The site at issue on UPF0235 protein A3I24_02115, from candidate-phyla bacteria, poses a mixed chemical problem. Its strands display hydrophobic side chains among lysines and glutamates, while an adjoining loop offers hydroxyls, backbone groups and an arginine. A binder has to cover the greasy parts while compensating any polar group it takes out of water.

Target sequence: MIIQVKAKPASKEEKIIKISEKEFEVWVKESPIQGRANMAIIKALADYFKVPSSAVRIISGYTSRLKVLSIEGK

The binder is an antibody Fv, which starts as: VH: QVQLVQSGAEVKKPGASVKVSCKASGYNLNDLDIHWVRQAPGQGLEWMGYIVVAVGVTKYNEKFKGKATMTSDTSASTAYMELSSLRSDDTAVYYCAREGDYGNALAYWGQGTTVTVSS VL: DIVMTQSPSTLSASVGDRVTITCKASQSIDDELAWYQQKPGKAPKLLISDASNLASGVPSRFSGSGSGTEFTLTISSLQPDDFATYFCQQDFSFPPTFGQGTKLEIK

A model of the two together, with the target as the first chain:
């Protein structure tokens, strides 16, 4: 499954907001510095979709708040 | 490091279509998301939508659904925007733009493409 | 859509002046506000992101502040290169929207 995510790194709270079936907003506390926020986003989505972290992959937007991810097994 | 170079000015008659190109160059083009912004003469800026060039995923401002069609050519690192059924009020400068490396606002802008629609 | 309202629409000032431009959002946008500078015939140039983060290469005389619904752009000592039109933009809610602009003119 392919989803679009608007990331909000360095947030005061952690949450996932479902905008539509394939569109989400993901808030993480981790810094937007490359890698840290991305790892937190992957883990948050893995927990949300109840899949292992290896099933969640960023396919575009590694340095952007507008990300495209794949979720295997969904 | 990213440069955005747009296609040249276009003069069109009402009812025609136009396709504007935006070619990106520089390092790390795998994260290429191109936003389109229009500015009518003497007016402010309007966000039209974006395309993720690598995978062709788009998001449109509802105002421009049906008017604009955004496409990409990943191998050329190029985004396109086609405007259909042109009217005189589609006369504007059309910019392509890209966010900064940390997801900051639109840090990189093309030079703009003037589209003039006149009868 | 979130409406962004700038004031003043036009501002006359002299080199060396301290100027302040205000942007108001119709609802809270947290700190997700950017400021752009645009000169005639040129593309906008990013000045500030996330309300207060100075973009690379932008002089330190530019600063931004605010959160929620009210934001300001300040130029501490106006230079000849600063006469331009300034736009705010929110990116908190879809679609991103711009203010109507503030034209900064030489007095």
């Amino acid at each position: 499954m392919i989803i679009q995510v608007k990331a909000k790194p360095a947030s005061k709270e952690e949450k996932i907001i479902k905008i539509s079936e394939k569109e989400f907003e993901v808030w993480v506390k981790e810094s937007p510095i490359q890698g840290r926020a991305n790892m937190a986003i992957i883990k948050a989505l893995a927990d949300y979709f109840k899949v292992p972290s290896s099933a969640v992959r960023i396919i575009s937007g590694y340095t952007s708040r507008l990300k495209v991810l794949s979720i295997e097994g969904k | 490091q990213v440069q955005l170079v747009q296609s040249g000015a276009e003069v069109k008659k009402p009812g025609a279509s136009v396709k504007v190109s935006c070619k990106a160059s520089g390092y790390n083009l795998n994260d290429l998301d191109i936003h389109w912004v229009r500015q009518a003469p003497g007016q402010g800026l309007e966000w039209m939508g974006y395309i993720v060039v690598a995978v062709g995923v788009t998001k449109y401002n509802e105002k421009f659904k049906g008017k604009a069609t955004m496409t990409s050519d990943t191998s050329a690192s190029t985004a396109y925007m086609e405007l259909s059924s042109l009217r005189s009020d589609d006369t504007a400068v059309y910019y392509c733009a890209r966010e900064g490396d940390y997801g900051n606002a639109l840090a990189y802008w093309g030079q703009g493409t003037t589209v003039t629609v006149s009868s | 859509d979130i409406v962004m309202t700038q004031s003043p629409s036009t501002l006359s000032a002299s080199v060396g002046d301290r100027v302040t431009i205000t942007c108001k959002a119709s609802q809270s946008i947290d700190d997700e506000l950017a400021w752009y500078q645009q000169k005639p015939g040129k593309a906008p140039k990013l000045l500030i992101s996330d309300a207060s983060n100075l973009a690379s290469g932008v002089p330190s005389r530019f600063s931004g502040s605010g959160s929620g619904t009210e934001f300001t752009l300040t130029i501490s000592s106006l230079q000849p290169d600063d006469f331009a039109t300034y736009f705010c933009q929110q990116d908190f809610s879809f679609p991103p929207t711009f203010g109507q602009g503030t034209k900064l003119e030489i007095k």

Residues are numbered sequentially along each chain, without an antibody numbering scheme, and binder residues are labelled heavy or light. Each candidate makes one substitution in the baseline, the best design so far, and is compared with it. Every structure, gain, loss and tie here is computed rather than measured.

## Heavy A54N

Heavy Ala54, in CDR-H2, has no steady contact with the target. With asparagine in its place, predicted affinity increases. The new amide hydrogen-bonds to target Ser60 and the backbone of target Ile59, which probably outweighs a bond lost between heavy Asp31 and the backbone of target Gly61. A54N joins the baseline.

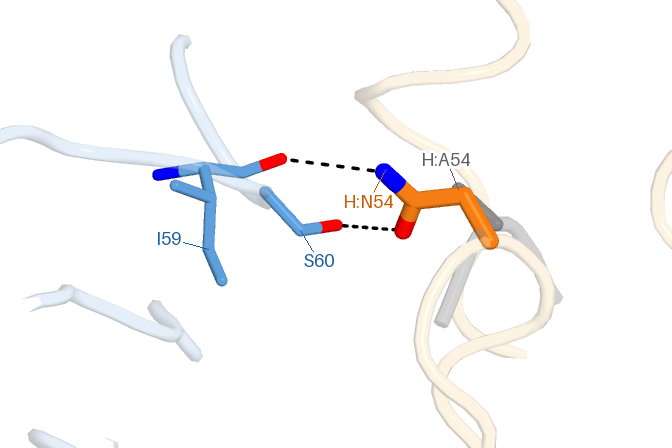
Heavy A54N, with the old side chain in gray, the new one in orange, and target Ile59 and Ser60 in blue. Throughout, dashed lines are the polar contacts of just the one model drawn; a bond that most other predictions lack is treated as absent in the text.

## Heavy D31I

In CDR-H1, heavy Asp31 lies against target Gly61, Tyr62 and Thr63, hydrogen-bonding to the backbone of the last two and to the threonine hydroxyl. Isoleucine here brings a large predicted loss, and no reliable bound arrangement emerges. A hydrocarbon side chain presumably leaves the loop's polar groups without a partner.

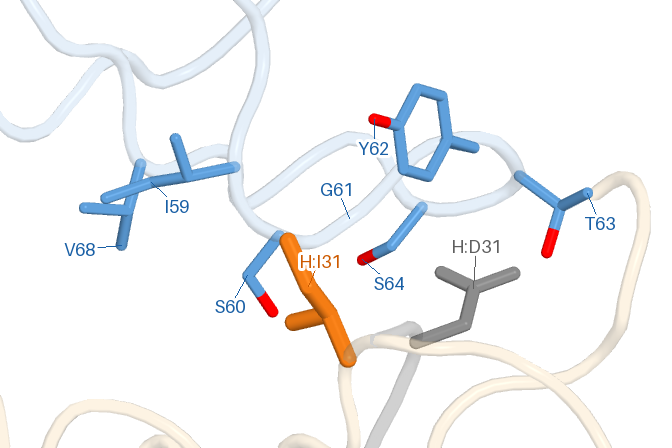
Heavy D31I, overlaid on the baseline's pose, near target Ile59 through Ser64 and Val68.

## Heavy K59L

This candidate puts leucine in place of heavy Lys59, a CDR-H2 residue that rests against target Glu23 and forms a salt bridge with it. It is predicted to bind much worse, and its position on the target is uncertain. Leucine keeps some of lysine's hydrocarbon character but none of its charge, so the missing ion pair is the likely cause.

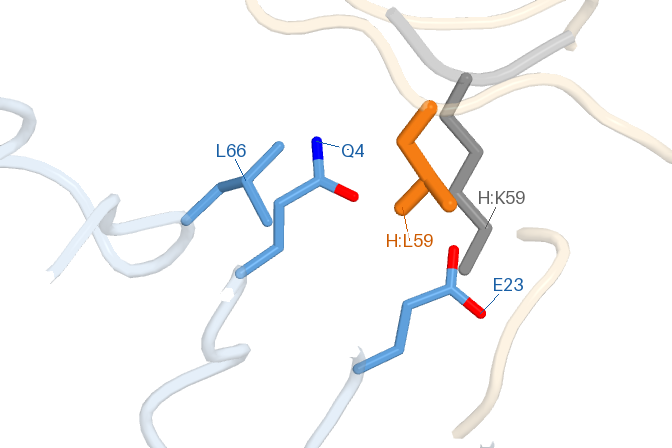
Heavy K59L beside target Gln4, Glu23 and Leu66.

## Heavy D101G

Heavy Asp101 in CDR-H3 touches target Thr63 and hydrogen-bonds to it. Cutting it back to glycine leaves predicted affinity about the same, and the aspartate stays.

Glycine only grazes the threonine. Elsewhere, heavy Asp31 gains a bond to the backbone of target Gly61, and light Asp50 replaces heavy Glu99 as a salt-bridge partner of target Arg65. These adjustments may offset the missing side chain.

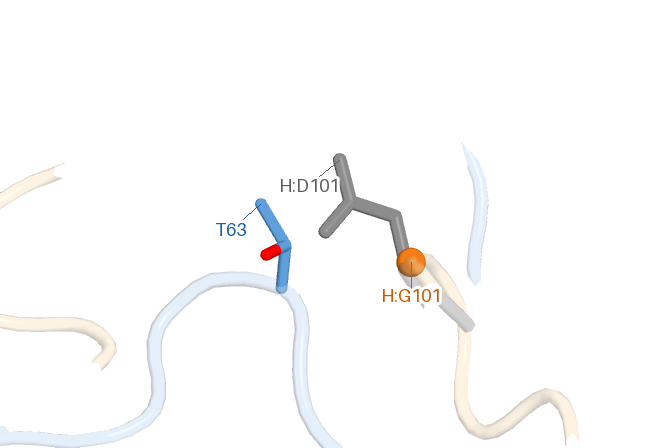
Heavy D101G next to target Thr63.

## Heavy N104G

Further along CDR-H3, heavy Asn104 leans on target Arg65 and bonds to it through its own backbone. Changing it to glycine produces a predicted gain, and N104G is carried forward.

Glycine hardly contacts target Arg65, which also loses salt bridges with heavy Glu99 and light Glu32 and a bond to the backbone of heavy Gly103. In exchange, heavy Glu99 hydrogen-bonds to target Ser64 and the arginine's backbone, and settles against target Leu66. Removing a side chain may give CDR-H3 the room or flexibility to fit this way.

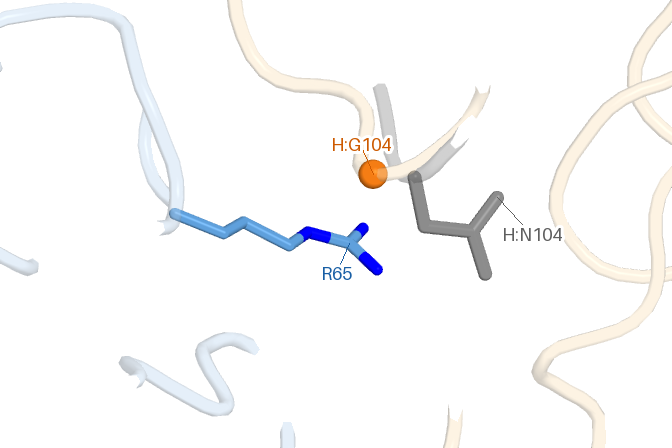
Heavy N104G alongside target Arg65.

## Heavy V55Y

Heavy Val55 in CDR-H2 makes a hydrophobic contact with target Ile59. When it becomes tyrosine, predicted affinity decreases sharply. The complex is too uncertain to read contacts from, but a long aromatic side chain plausibly overfills a spot that suits compact valine.

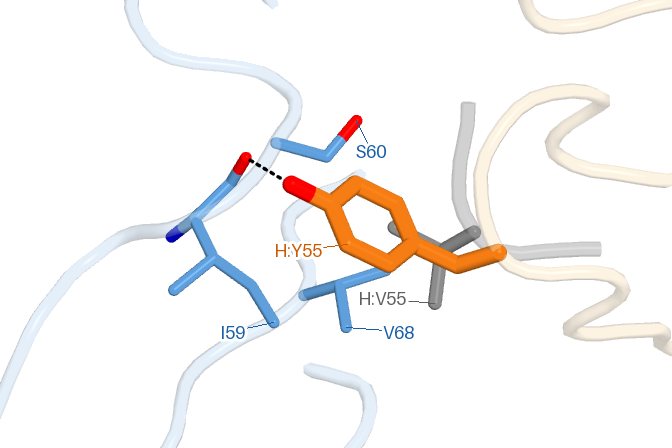
Heavy V55Y with target Ile59, Ser60 and Val68.

## Heavy E99L

Leucine now replaces heavy Glu99, the CDR-H3 residue that bonds to target Ser64 and the backbone of target Arg65 while touching target Leu66. The result is a predicted loss.

The new side chain keeps the packing but can make neither hydrogen bond, and heavy Asn30 loses contacts with target Gly61 and Tyr62. New bonds elsewhere apparently fail to compensate, suggesting that the glutamate's polar tip matters.

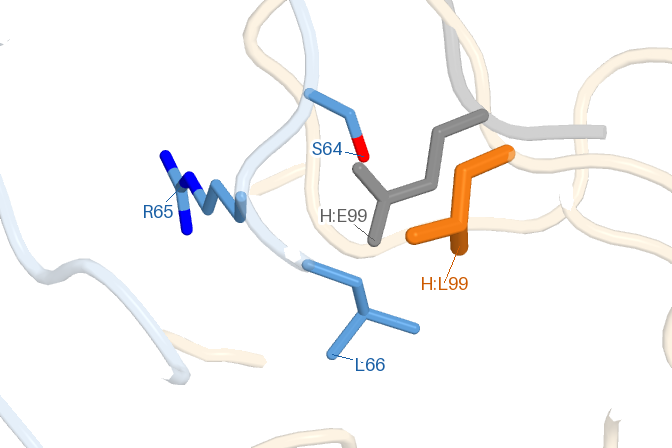
Heavy E99L facing target Ser64, Arg65 and Leu66.

## Heavy V57L

Heavy Val57 in CDR-H2 sits against target Gln4 and Val68. Lengthening it to leucine makes no clear difference to predicted affinity. Leucine touches the same partners, so the extra carbon seems to be tolerated without adding anything. The baseline keeps valine.

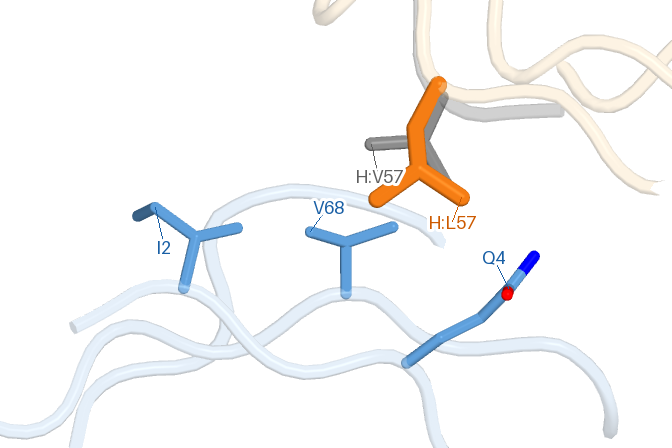
Heavy V57L near target Ile2, Gln4 and Val68.

## Heavy N54W

Heavy Asn54 hydrogen-bonds to target Ser60 and the backbone of target Ile59. A candidate with tryptophan here is predicted to bind far worse and cannot be placed on the target with confidence. The bulky indole probably cannot reproduce the small amide's bonding geometry, and it may crowd the strand.

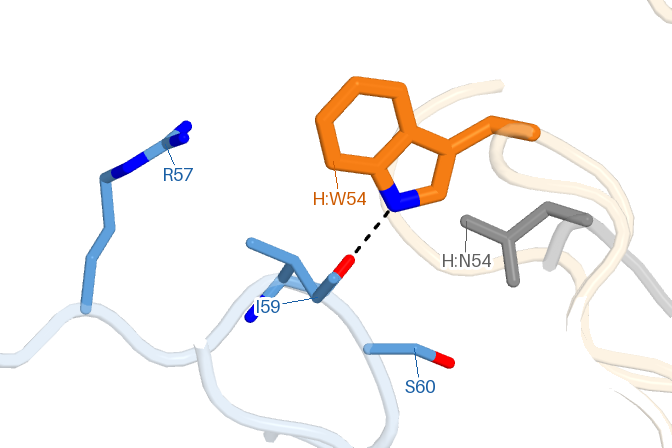
Heavy N54W beside target Arg57, Ile59 and Ser60.

## Heavy N54Y

The same heavy Asn54, with its bonds to target Ile59 and Ser60, next becomes tyrosine. Predicted affinity decreases, though less severely than with tryptophan. The ring rests on both target residues but hydrogen-bonds to neither. Since asparagine outranks alanine and both aromatics, well-placed polar bonds appear to count for more here than surface coverage.

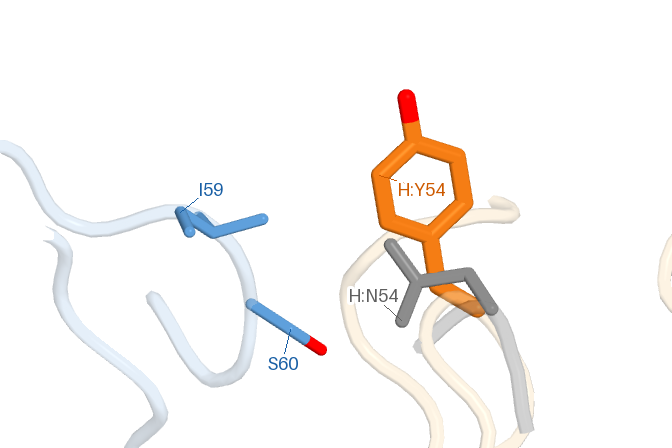
Heavy N54Y with target Ile59 and Ser60.

## Heavy G104Y

Heavy Gly104 makes only glancing contact with target Arg65. Installing tyrosine causes a steep predicted loss, with no dependable model of the complex. A large ring likely takes away the space or backbone freedom that glycine provides.

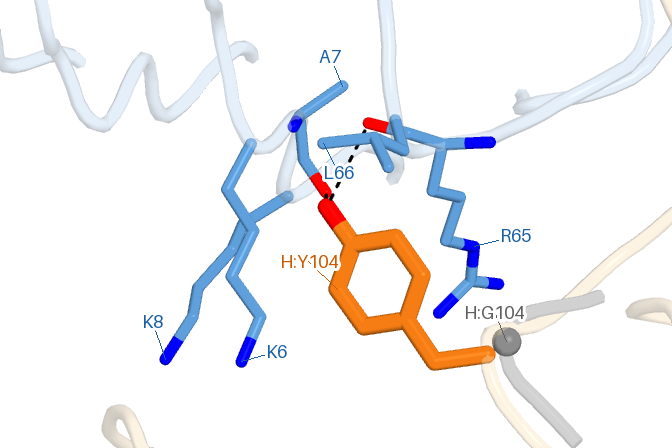
Heavy G104Y among target Lys6, Ala7, Lys8, Arg65 and Leu66.

## Heavy G103S

Its CDR-H3 neighbour, heavy Gly103, also just brushes target Arg65. With serine there, the candidate is predicted to bind better and becomes the baseline.

Serine touches the arginine just as lightly, and the only other change is that heavy Asn30 stops packing against target Tyr62. The contacts do not explain this gain.

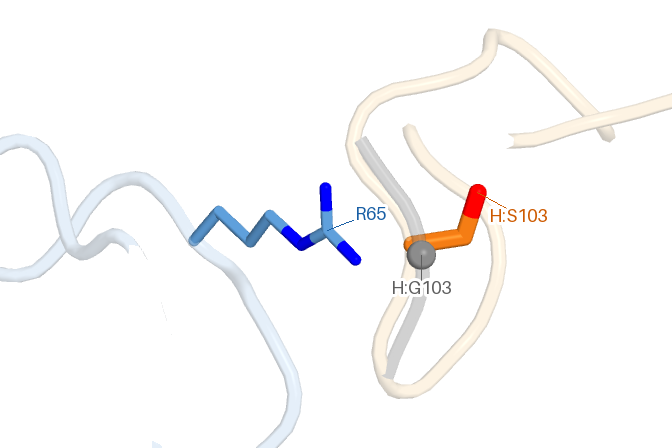
Heavy G103S next to target Arg65.

## Heavy D31N

Heavy Asp31 still lies along target Gly61 to Thr63, bonding to the loop's backbone and the threonine hydroxyl. Asparagine keeps its shape while removing its charge. Predicted affinity holds about level, so the substitution is not kept.

The amide bonds to target Thr63 and the backbone of target Gly61 and Tyr62. Light Glu32 regains its salt bridge with target Arg65, while heavy Asp33 and Glu99 each give up a bond to the loop. Set beside the isoleucine result, this suggests that the position needs hydrogen bonding more than charge.

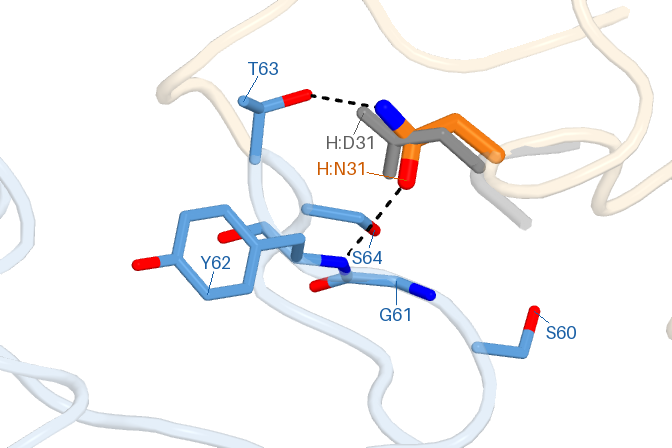
Heavy D31N along target Ser60 through Ser64.

## Heavy Y50I

Heavy Tyr50 in CDR-H2 both hydrogen-bonds to target Gln4 and packs against target Leu66. Swapping it for isoleucine decreases predicted affinity greatly.

Isoleucine still reaches the leucine, but the bond to the glutamine is gone, and heavy Glu99 loses its hold on target Ser64 and Leu66. The tyrosine may therefore support neighbouring contacts as well as making its own.

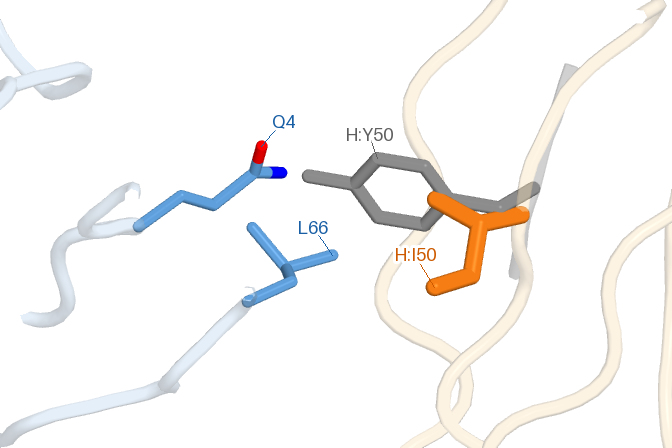
Heavy Y50I with target Gln4 and Leu66.

## Light D50W

In the current baseline, light Asp50 of CDR-L2 forms a salt bridge with target Arg65. Tryptophan at this position gives a large predicted loss.

The indole lies against the arginine, which now pairs with light Glu32 and Asp91 instead. With those replacement salt bridges, the contacts alone do not account for the size of the loss. A small acid may simply fit beside this arginine better than a bulky ring does.

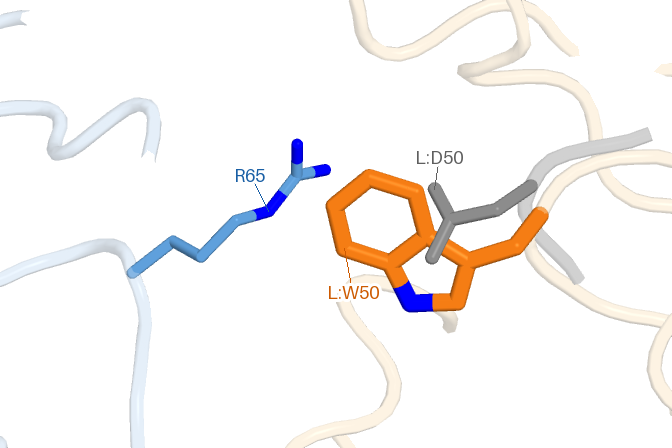
Light D50W beside target Arg65.

## Light F92Y

Light Phe92 in CDR-L3 contacts target Trp27 and uses its backbone to bond to target Lys8. The tyrosine version is predicted to bind about equally well, and phenylalanine remains. Both interactions persist, presumably because neither involves the added hydroxyl.

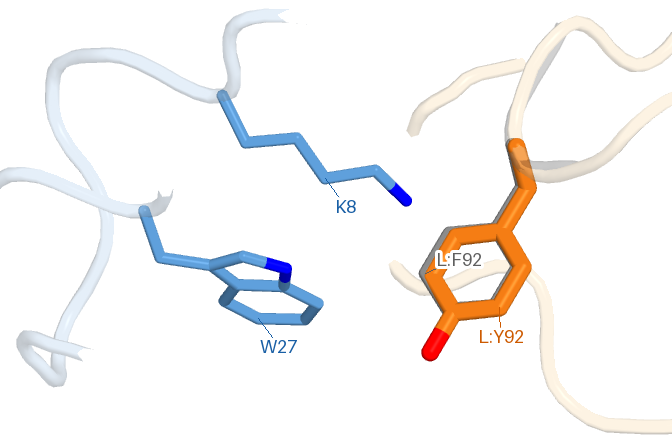
Light F92Y near target Lys8 and Trp27.

## Heavy G104I

Heavy Gly104, scarcely in contact with target Arg65, is changed this time to isoleucine. Predicted affinity decreases.

Isoleucine packs against target Lys6, Arg65 and Leu66, and heavy Tyr102 gains bonds to target Asn38 and Lys67. However, heavy Glu99 loses its bond to the backbone of target Arg65, and heavy Asp101 its bond to target Thr63. Asparagine, tyrosine and isoleucine all trail glycine, so a side chain here seems to disturb the loop's fit more than its contacts repay.

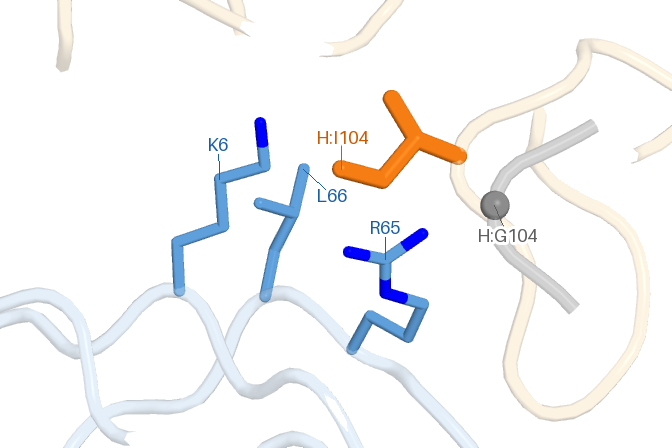
Heavy G104I with target Lys6, Arg65 and Leu66.

## Heavy D33N

Heavy Asp33 in CDR-H1 hydrogen-bonds to target Ser64. Converting the acid to its amide, asparagine, yields a predicted gain, and D33N is kept.

Asparagine retains that bond and adds one to the backbone of target Leu66. Nearby, heavy Asp31 gains a bond to the backbone of target Gly61, while heavy Asn30 loses its bonds to target Ser60 and Gly61. The likely advantage is that an amide can donate hydrogen bonds as well as accept them, which a carboxylate cannot.

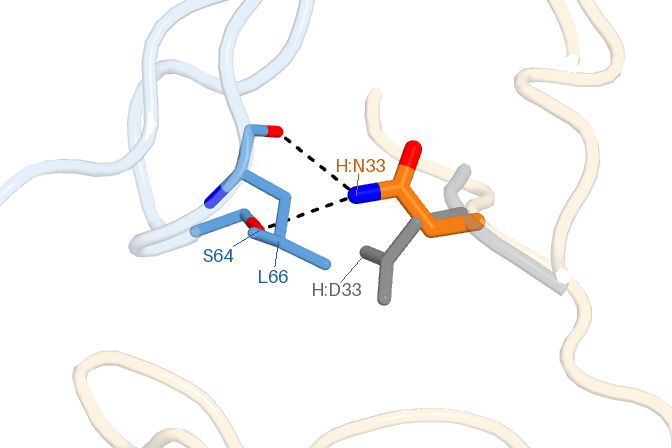
Heavy D33N facing target Ser64 and Leu66.

## What this target wants

The best design overall carries heavy D33N+A54N+G103S+N104G with an unchanged light chain. It is predicted to bind far better than the start, and its interface is modelled with confidence.

Final sequence: VH: QVQLVQSGAEVKKPGASVKVSCKASGYNLNDLNIHWVRQAPGQGLEWMGYIVVNVGVTKYNEKFKGKATMTSDTSASTAYMELSSLRSDDTAVYYCAREGDYSGALAYWGQGTTVTVSS VL: DIVMTQSPSTLSASVGDRVTITCKASQSIDDELAWYQQKPGKAPKLLISDASNLASGVPSRFSGSGSGTEFTLTISSLQPDDFATYFCQQDFSFPPTFGQGTKLEIK

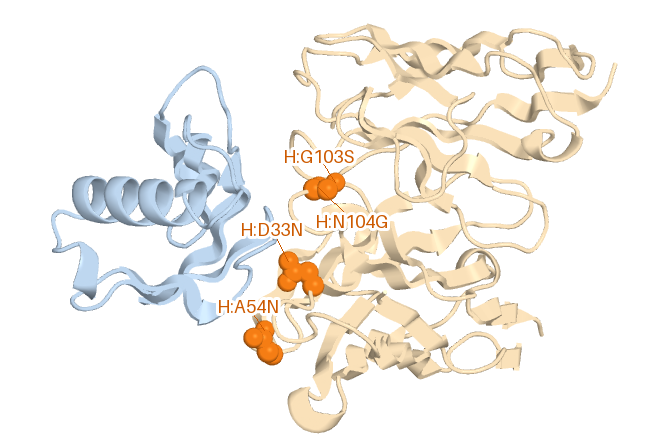
The whole final complex, with the target in pale blue, the binder in pale orange and the side chains that differ from the start as orange spheres.

Along the target's stretch from Ile59 to Leu66, the predictions favor polar side chains that can pair with hydroxyls and backbone. That means aspartate or asparagine at heavy 31, asparagine at heavy 33 and 54, and glutamate at heavy 99. Over the target's strands, they favor tyrosine at heavy 50 to span target Gln4 and Leu66, with modest aliphatic residues nearby: valine at heavy 55, and valine or leucine at heavy 57. Either phenylalanine or tyrosine at light 92 suits target Trp27.

The preferred designs also match charges, with heavy Lys59 opposite target Glu23 and light Asp50 opposite target Arg65. Light Glu32 pairs with target Lys8 in the final model, though no candidate tests it. In CDR-H3, glycine is favored at heavy 104 and, for unclear reasons, serine at heavy 103.

The predictions argue against trading a well-paired polar or charged group for a hydrocarbon, and against large rings at heavy 54, 55 and 104 or light 50. On this surface, computed affinity responds better to small, well-placed hydrogen-bonding groups than to added bulk.